# Mutating a minibinder against an actinomycete carrier domain

The target, a carrier domain-containing protein from Actinomycetes: MLTNTPTARIIEEEIRVLLADTLDDDPIGPDDRFGDLGLNSLMLARLVIALEDETGLDPFSGDTSIVDVHTVGDLVGAYERALASRDEQPEPTEDAS

The starting minibinder: SRLMRLFRRLSELVDELEEELEVPEFELERDPKTGRAYLDIEIRMKKRPEEIRKYRVRPGRIEIIYGSPPPEEIRPVFDLILEIVEAAN

A model of the two together, with the target as the first chain:
């Protein structure tokens, strides 16, 4: 079960946009694998591109690689860690919105 | 990250090539024996939709798994894929 954080909601919404034709109304949970949802690597990359445009966060600048993101929970965790790191090392303008 | 900027360039290029290339299917994976990233990609050109070509891309090399060598028309796609695989390692 995804948490009700703003990050988790944004990620779920973008997944539903990408998969609109194939995705049921069923809840998306943190243990759902992107492959099982119908997202291949290009679609996952496009999801992360859209998320970077919306959030201004780059969760993969550290030790976490997108190659190792397999579940929705992995992605939510990566973004939540990036958000926490930004608060410790503020960047001047990229996250203004 | 550099890898995410390369993915953005690839996404844009695939969109630019919409008239020539079906949206590729690819998987960026980690080899469990070595820990190194590689990328498998299947392509289909719109002028020959029945011909599927499959490649495995490792740092600095492209292996043909199935089909003909990469089409010259989409050479920039493979140049980007090589950069992506190198950046993933």
């Amino acid at each position: 079960m995804l948490t009700n954080t703003p990050t988790a909601r944004i990620i779920e919404e973008e997944i539903r946009v990408l998969l609109a034709d194939t995705l049921d109304d069923d809840p998306i949970g943190p243990d759902d694998r992107f492959g099982d949802l119908g997202l291949n690597s290009l679609m996952l990359a496009r999801l992360v591109i859209a998320l970077e445009d919306e959030t201004g966060l780059d969760p993969f600048s550290g030790d976490t690689s997108i190659v190792d993101v397999h579940t929705v929970g992995d992605l939510v965790g990566a973004y939540e860690r990036a958000l926490a790191s930004r608060d410790e090392q503020p960047e001047p303008t990229e996250d203004a919105s | 990250s550099r890898l995410m900027r390369l993915f953005r360039r690839l996404s844009e290029l695939v969109d630019e090539l919409e008239e020539e290339l079906e949206v590729p299917e690819f998987e960026l994976e980690r080899d469990p024996k070595t820990g190194r990233a590689y990328l498998d990609i299947e392509i289909r050109m719109k002028k020959r939709p029945e011909e599927i070509r499959k490649y495995r891309v490792r740092p600095g090399r492209i292996e043909i798994i199935y089909g003909s060598p990469p089409p010259e028309e989409i050479r920039p796609v493979f140049d980007l894929i090589l950069e992506i695989v190198e950046a993933a390692n």

The site combines a helical stretch of the target, from Ser41 to Asp53, with loop residues including Phe60, Val67 and Asp68. The binder lays its first helix along the helical stretch, while its first strand runs past target Ser41 and Val67.

All structures and effects here are computed predictions, which real binding may not follow. Each trial mutates the baseline, the best design so far. Residues belong to the binder unless assigned to the target.

## Trial 1: Glu29Arg and Arg30Gln

On the first strand, Glu29 grazes target Val67, while Arg30 packs against it and forms a salt bridge with target Asp68. With this pair evaluated, the result is a predicted looser binder than the baseline. Arg29 still only grazes the valine, and neutral Gln30 gives up the packing and the bridge. That loss may be responsible, though neither mutation is isolated.

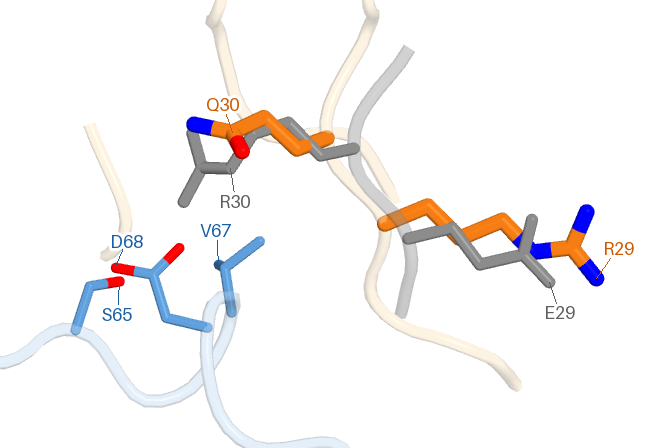
Arg30Gln and Glu29Arg near target Ser65, Val67 and Asp68, with old side chains gray, new ones orange and target residues blue. These views use one predicted model apiece and draw its polar contacts as dashes; the text follows the consensus of the predictions, so the two can differ.

## Trial 2: Arg8Gly

Arg8, on the first helix, rests against target Ile49 and pairs with target Glu52 and Asp53. Arg8Gly reads as a large loss for predicted binding. No reliable pose emerges, plausibly because glycine offers neither charge nor a side chain to pack, and tends to destabilize helices.

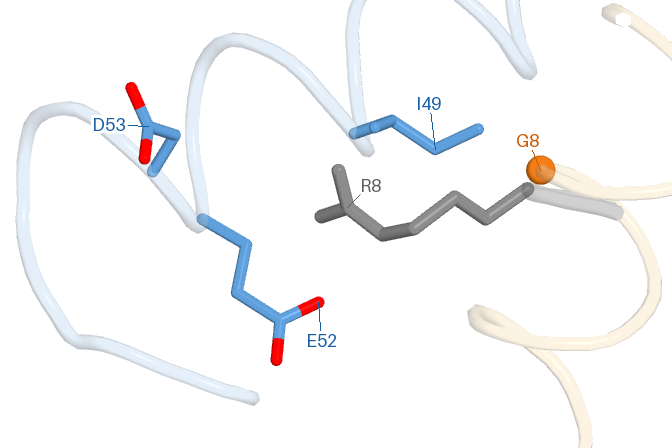
Arg8Gly beside target Ile49, Glu52 and Asp53.

## Trial 3: Leu3Thr and Glu12Arg

In the first helix, Leu3 brushes target Ser65 and Ile66, and Glu12 has no lasting target contact. With these mutations, modelled binding improves, and both enter the baseline. Thr3 brushes only the isoleucine and Arg12 stays unengaged, but Ala37 now meets target Val67. The added positive charge may suit this acidic target, although the credit cannot be divided.

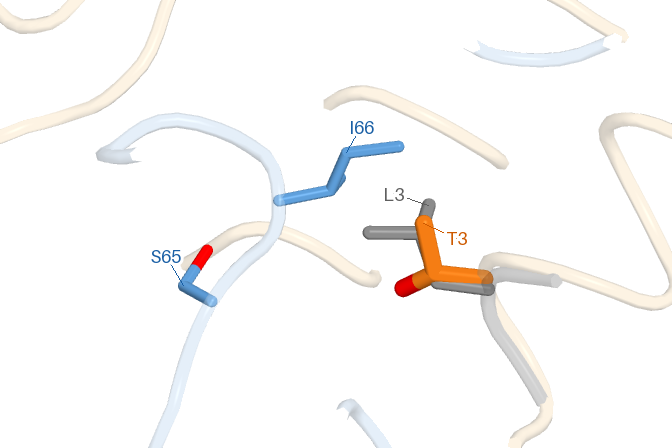
Leu3Thr near target Ser65 and Ile66.

## Trial 4: Phe26Tyr

Phe26, on the first strand, nestles against target Ser41 and Leu42 and makes a backbone-to-backbone hydrogen bond with the serine. The predicted binding call for Phe26Tyr is a large loss. The binder's placement becomes uncertain, suggesting that the added hydroxyl is hard to accommodate.

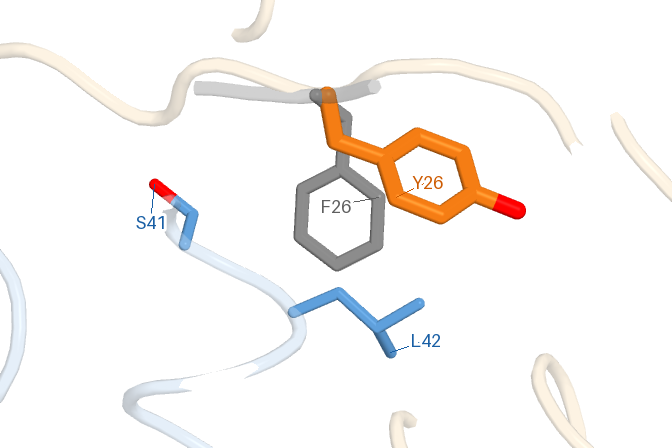
Phe26Tyr beside target Ser41 and Leu42.

## Trial 5: Val14Ile

Val14, on the first helix, only just reaches target Leu42 and Arg46. After Val14Ile, the predicted affinity is higher, and the mutation is kept. Ile14 packs against the leucine, so its extra carbon probably closes a small hydrophobic gap.

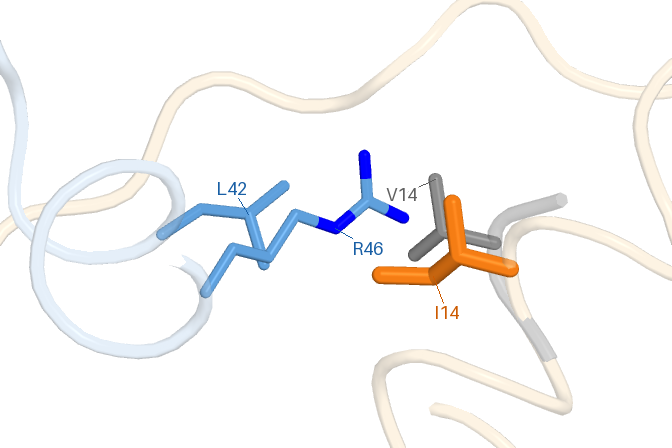
Val14Ile near target Leu42 and Arg46.

## Trial 6: Asp15Asn and Phe26Tyr

Helical Asp15 forms a salt bridge with target Arg46, and Phe26 sits against target Ser41 and Leu42. Evaluated together, these mutations give a much looser predicted binder. Asn15 loses the bridge, and Tyr26 packs but lacks the backbone bond. Ser11 also releases target Arg46, and Ile14 leaves target Leu42. Tyrosine alone was already costly, so the share due to Asn15 is unknown.

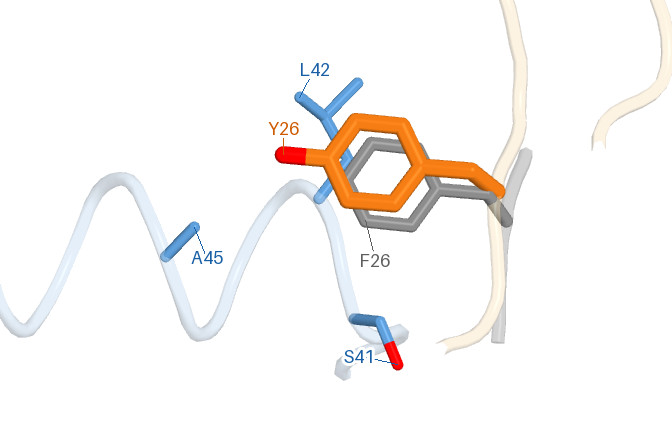
Phe26Tyr with target Ser41, Leu42 and Ala45.

## Trial 7: Ile43Val

Ile43, on the second strand, has no sustained target contact. Ile43Val looks like a non-event for predicted binding, and the baseline stands. Valine also stays clear of the target, which likely explains the indifference.

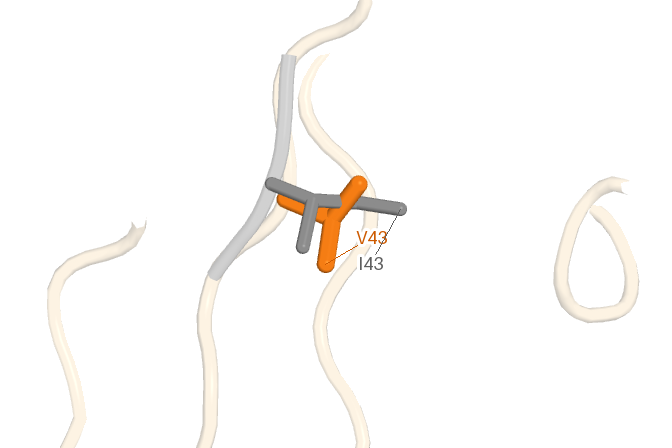
Ile43Val, with no target residue close enough to draw.

## Trial 8: Arg30Lys

Arg30 lies across target Val67 and pairs with target Asp68. With Arg30Lys, modelled binding weakens sharply. Lysine preserves both interactions, though Ala37 loses the valine. The contacts hardly explain so large a drop; arginine's broad, flat tip may support this corner in a way that charge alone cannot.

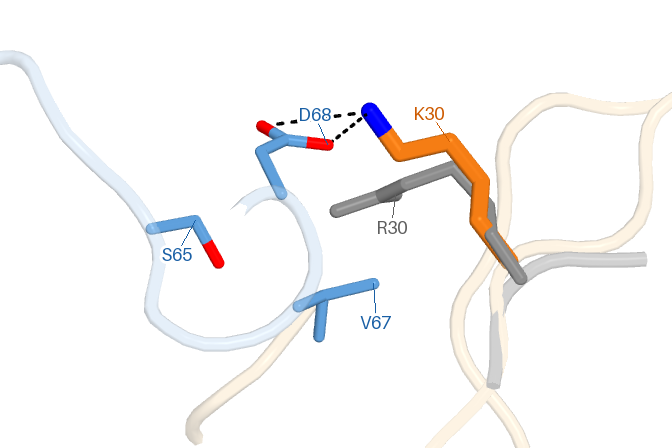
Arg30Lys near target Ser65, Val67 and Asp68.

## Trial 9: Ser11Gln and Ala37Leu

Ser11, on the first helix, hydrogen-bonds to target Arg46, and Ala37, on the second strand, touches target Val67. The computed binding call is a large loss. No dependable pose is found. Both replacements are bulkier, so either could crowd the interface.

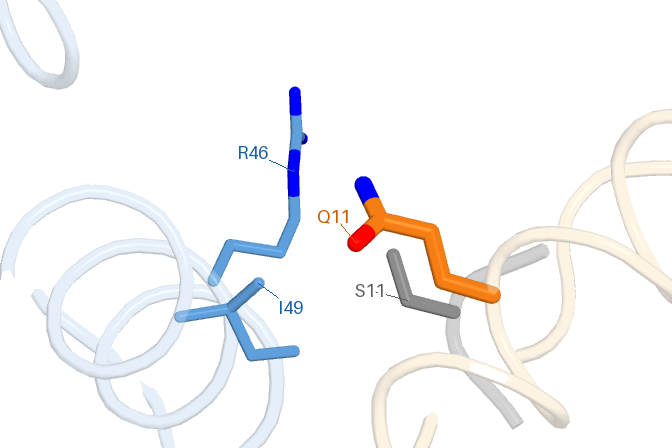
Ser11Gln near target Arg46 and Ile49.

## Trial 10: Glu27Arg, Leu28Phe, Arg30Asn and Ala37Ser

Glu27 touches target Asn40 and, like the Leu28 backbone, hydrogen-bonds to target Ser41. Leu28, Arg30 and Ala37 surround target Val67, with Arg30 also reaching target Asp68. After these mutations, the expected affinity is far lower. The model cannot place the binder reliably, perhaps because so much changes around the valine at once.

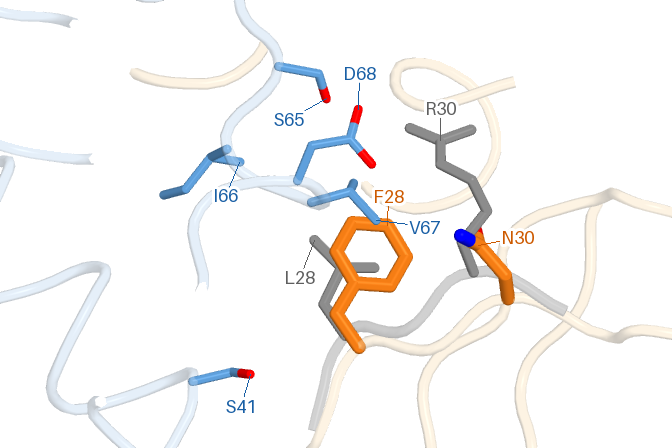
Leu28Phe and Arg30Asn laid onto the earlier design's pose, near target Ser41, Val67 and Asp68.

## Trial 11: Ser11Asp, Glu29Gln, Arg30Lys and Ala37Leu

Ser11 bonds to target Arg46, Glu29 skims target Val67, and Arg30 and Ala37 pack against that valine, with Arg30 bridging to target Asp68. This combination evaluates as a far looser predicted binder, with no trustworthy pose. Arg30Lys was damaging alone and could suffice, leaving the other mutations unjudged.

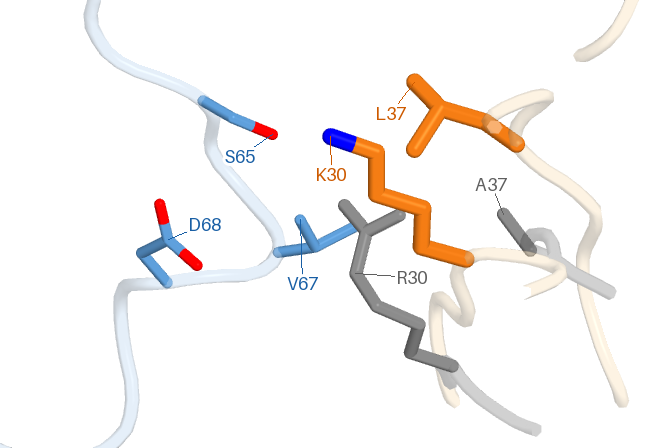
Arg30Lys and Ala37Leu near target Ser65, Val67 and Asp68.

## Trial 12: Phe26Tyr

Phe26, packed against target Leu42 and backbone-bonded to target Ser41, is now mutated alone in the baseline carrying Ile14. The change reads as a large loss for predicted binding. Tyr26 packs without the backbone bond, Ile14 and Ala37 lose their contacts, and Met4 trades target Phe60 for Ile49. The hydroxyl seems to disturb how the whole binder sits.

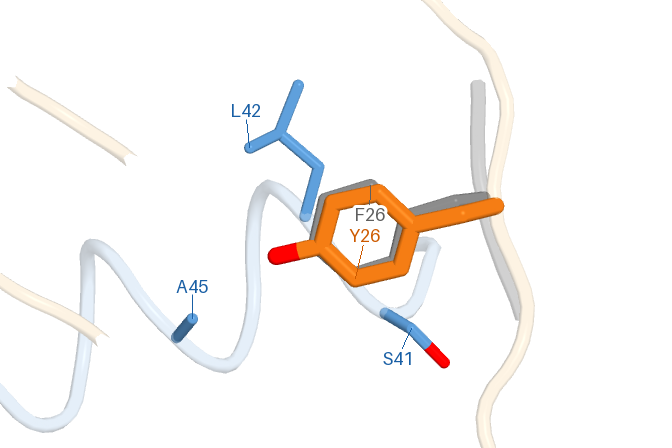
Phe26Tyr beside target Ser41, Leu42 and Ala45.

## Trial 13: Arg8Thr and Leu28Met

Arg8 engages target Ile49, Glu52 and Asp53, while Leu28 covers target Val67 and bonds through its backbone to target Ser41. With this pair, predicted binding weakens greatly. Thr8 forms no salt bridge and scarcely reaches the isoleucine. Met28 keeps the packing but loses the bond, Phe26 bonds differently to the serine, and Glu27 disengages. Both helix and strand are affected, so either mutation may contribute.

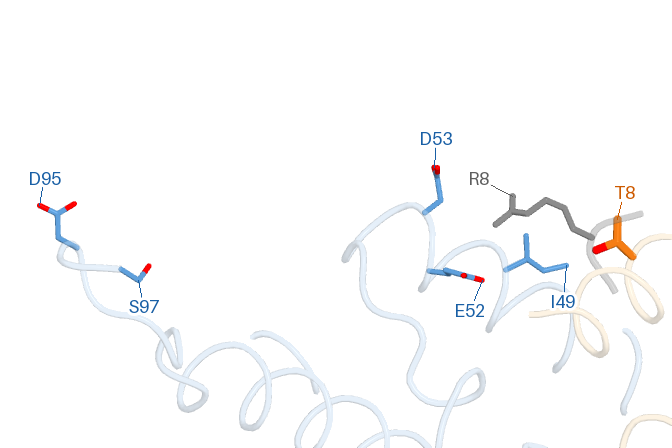
Arg8Thr near target Ile49, Glu52 and Asp53.

## Trial 14: Arg5Glu, Pro24Glu, Asp40Asn and Met45Leu

Pro24, on the first strand, grazes target Leu42. Helical Arg5 and the second strand's Asp40 and Met45 make no persistent target contact. The predicted binding call is a gain, and all four are carried forward. None of the new residues holds the target. Met4 gains target Ala45, while Ser1 leaves target Ser61 and Glu27 loses its bond to target Ser41. These shifts do not clearly explain the gain, which may be indirect.

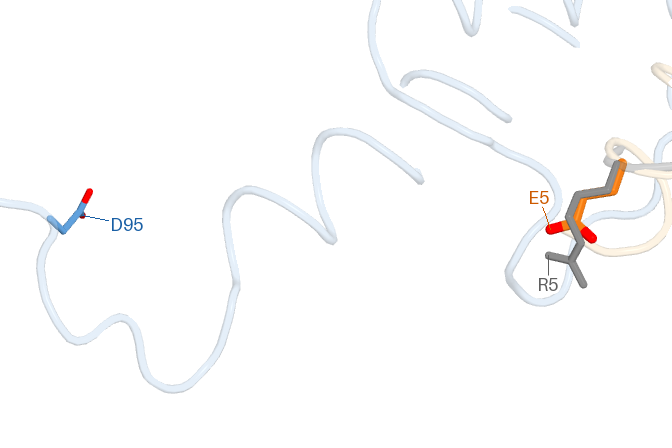
Arg5Glu near target Asp95.

## Trial 15: Thr3Trp

Thr3, early in the first helix, lightly touches target Ile66. After Thr3Trp, the modelled affinity is much lower. Tryptophan packs against the isoleucine and Ser1 regains target Ser61, but Met4 moves from target Ala45 and Phe60 toward Ile49 and Glu52. The bulky ring probably wins its contact by displacing its neighbour.

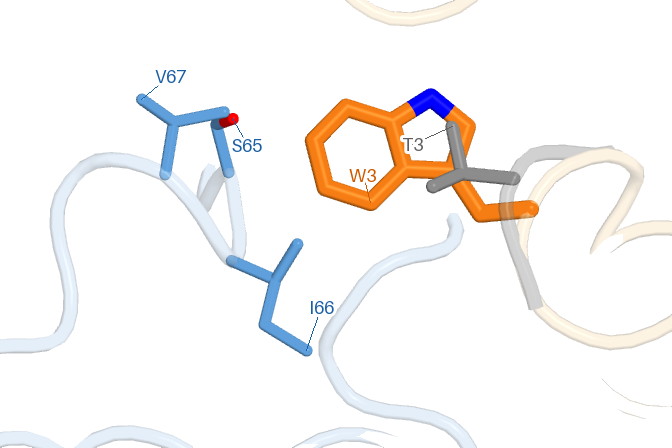
Thr3Trp near target Ser65, Ile66 and Val67.

## Trial 16: Leu17Tyr

Leu17, on the first helix, makes no regular target contact. Leu17Tyr gives about as tight a predicted binder as the baseline and is not kept. Ser11 gains a backbone hydrogen bond with target Arg46, but the tyrosine stays off the interface, probably why little changes.

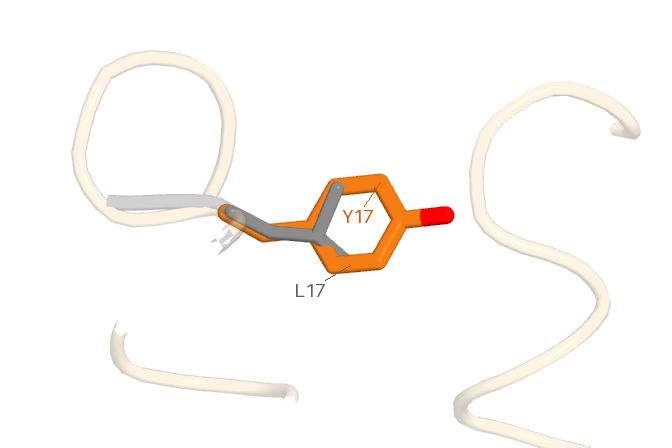
Leu17Tyr, with no target residue near enough to show.

## Trial 17: Phe26Leu and Glu27Lys

Phe26 holds target Ser41 and Leu42, and Glu27 leans on target Asn40. The pair registers as a large loss for predicted binding. Leu26 retains the packing and backbone bond, Lys27 merely brushes the serine, and Arg8 loses its bridge to target Glu52. The smaller side chain or the reversed charge could be responsible.

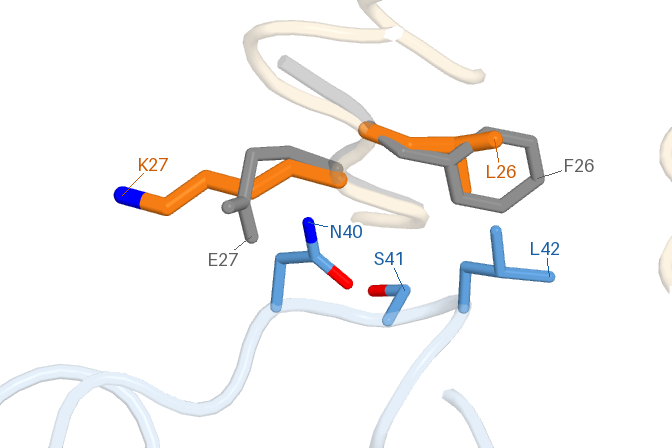
Phe26Leu and Glu27Lys beside target Asn40, Ser41 and Leu42.

## Trial 18: Arg8Phe, Leu28Ser, Ala37Ser and Ala88His

Arg8 engages target Ile49, Glu52 and Asp53. Leu28 bonds to target Ser41 and, with Ala37, packs against target Val67, which Ala88 on the second helix grazes. With these mutations, predicted binding weakens steeply.

The binder shifts, and Phe8 keeps only the isoleucine contact. Ser28 bonds to target His70 and the Val67 backbone, His88 bonds to target Ser65 and Asp68, and Ser37 hardly makes contact. Ser1 and Glu27 disengage, and Arg30 slips off the valine. The new bonds apparently cannot replace what is lost.

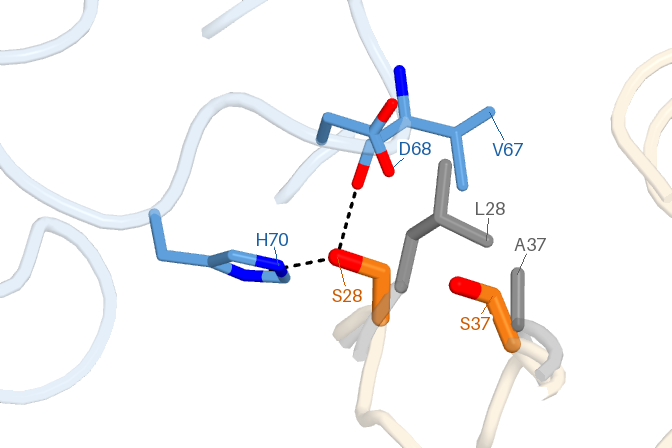
Leu28Ser and Ala37Ser near target Val67, Asp68 and His70, with the old binder laid onto the new pose.

## The resulting design

The best design comes from trial 14 and carries Leu3Thr, Arg5Glu, Glu12Arg, Val14Ile, Pro24Glu, Asp40Asn and Met45Leu. It is predicted to bind far better than the start, with a confidently modelled interface.

Its sequence: SRTMELFRRLSRLIDELEEELEVEEFELERDPKTGRAYLNIEIRLKKRPEEIRKYRVRPGRIEIIYGSPPPEEIRPVFDLILEIVEAAN

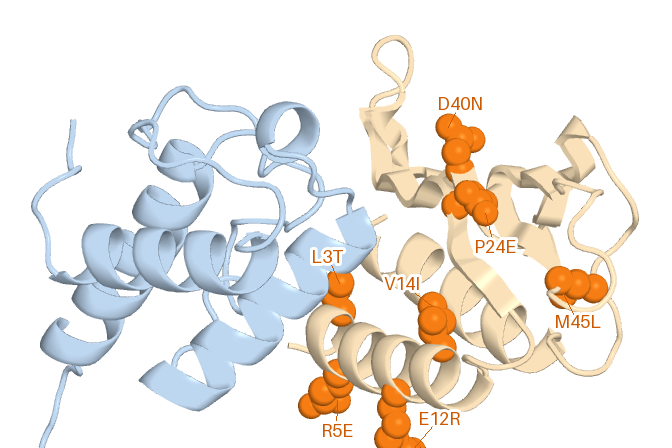
The final complex, with the target pale blue, the binder pale orange and side chains that differ from the start as orange spheres.

## What this target wants

Along the binder's first helix, the predictions favor Arg8 facing target Glu52 and Asp53, and isoleucine over valine at 14, against target Leu42. The best design also keeps hydrophobic Met4 and Phe7 on target Ala45, with Met4 reaching target Val48, Phe60 and Ile66. Small, polar Ser11 and acidic Asp15 meet target Arg46. None of these four is tested alone.

On the strands, the predictions favor Phe26 against target Leu42 and intact backbone bonds from positions 26 and 28 to target Ser41. Leu28, Arg30 and small Ala37 enclose target Val67, with the arginine pairing with target Asp68.

They disfavor tyrosine at 26, lysine at 30, tryptophan at 3 and removing the charge at 8. Even a conservative swap or an added contact can lower predicted affinity when neighbouring interactions give way.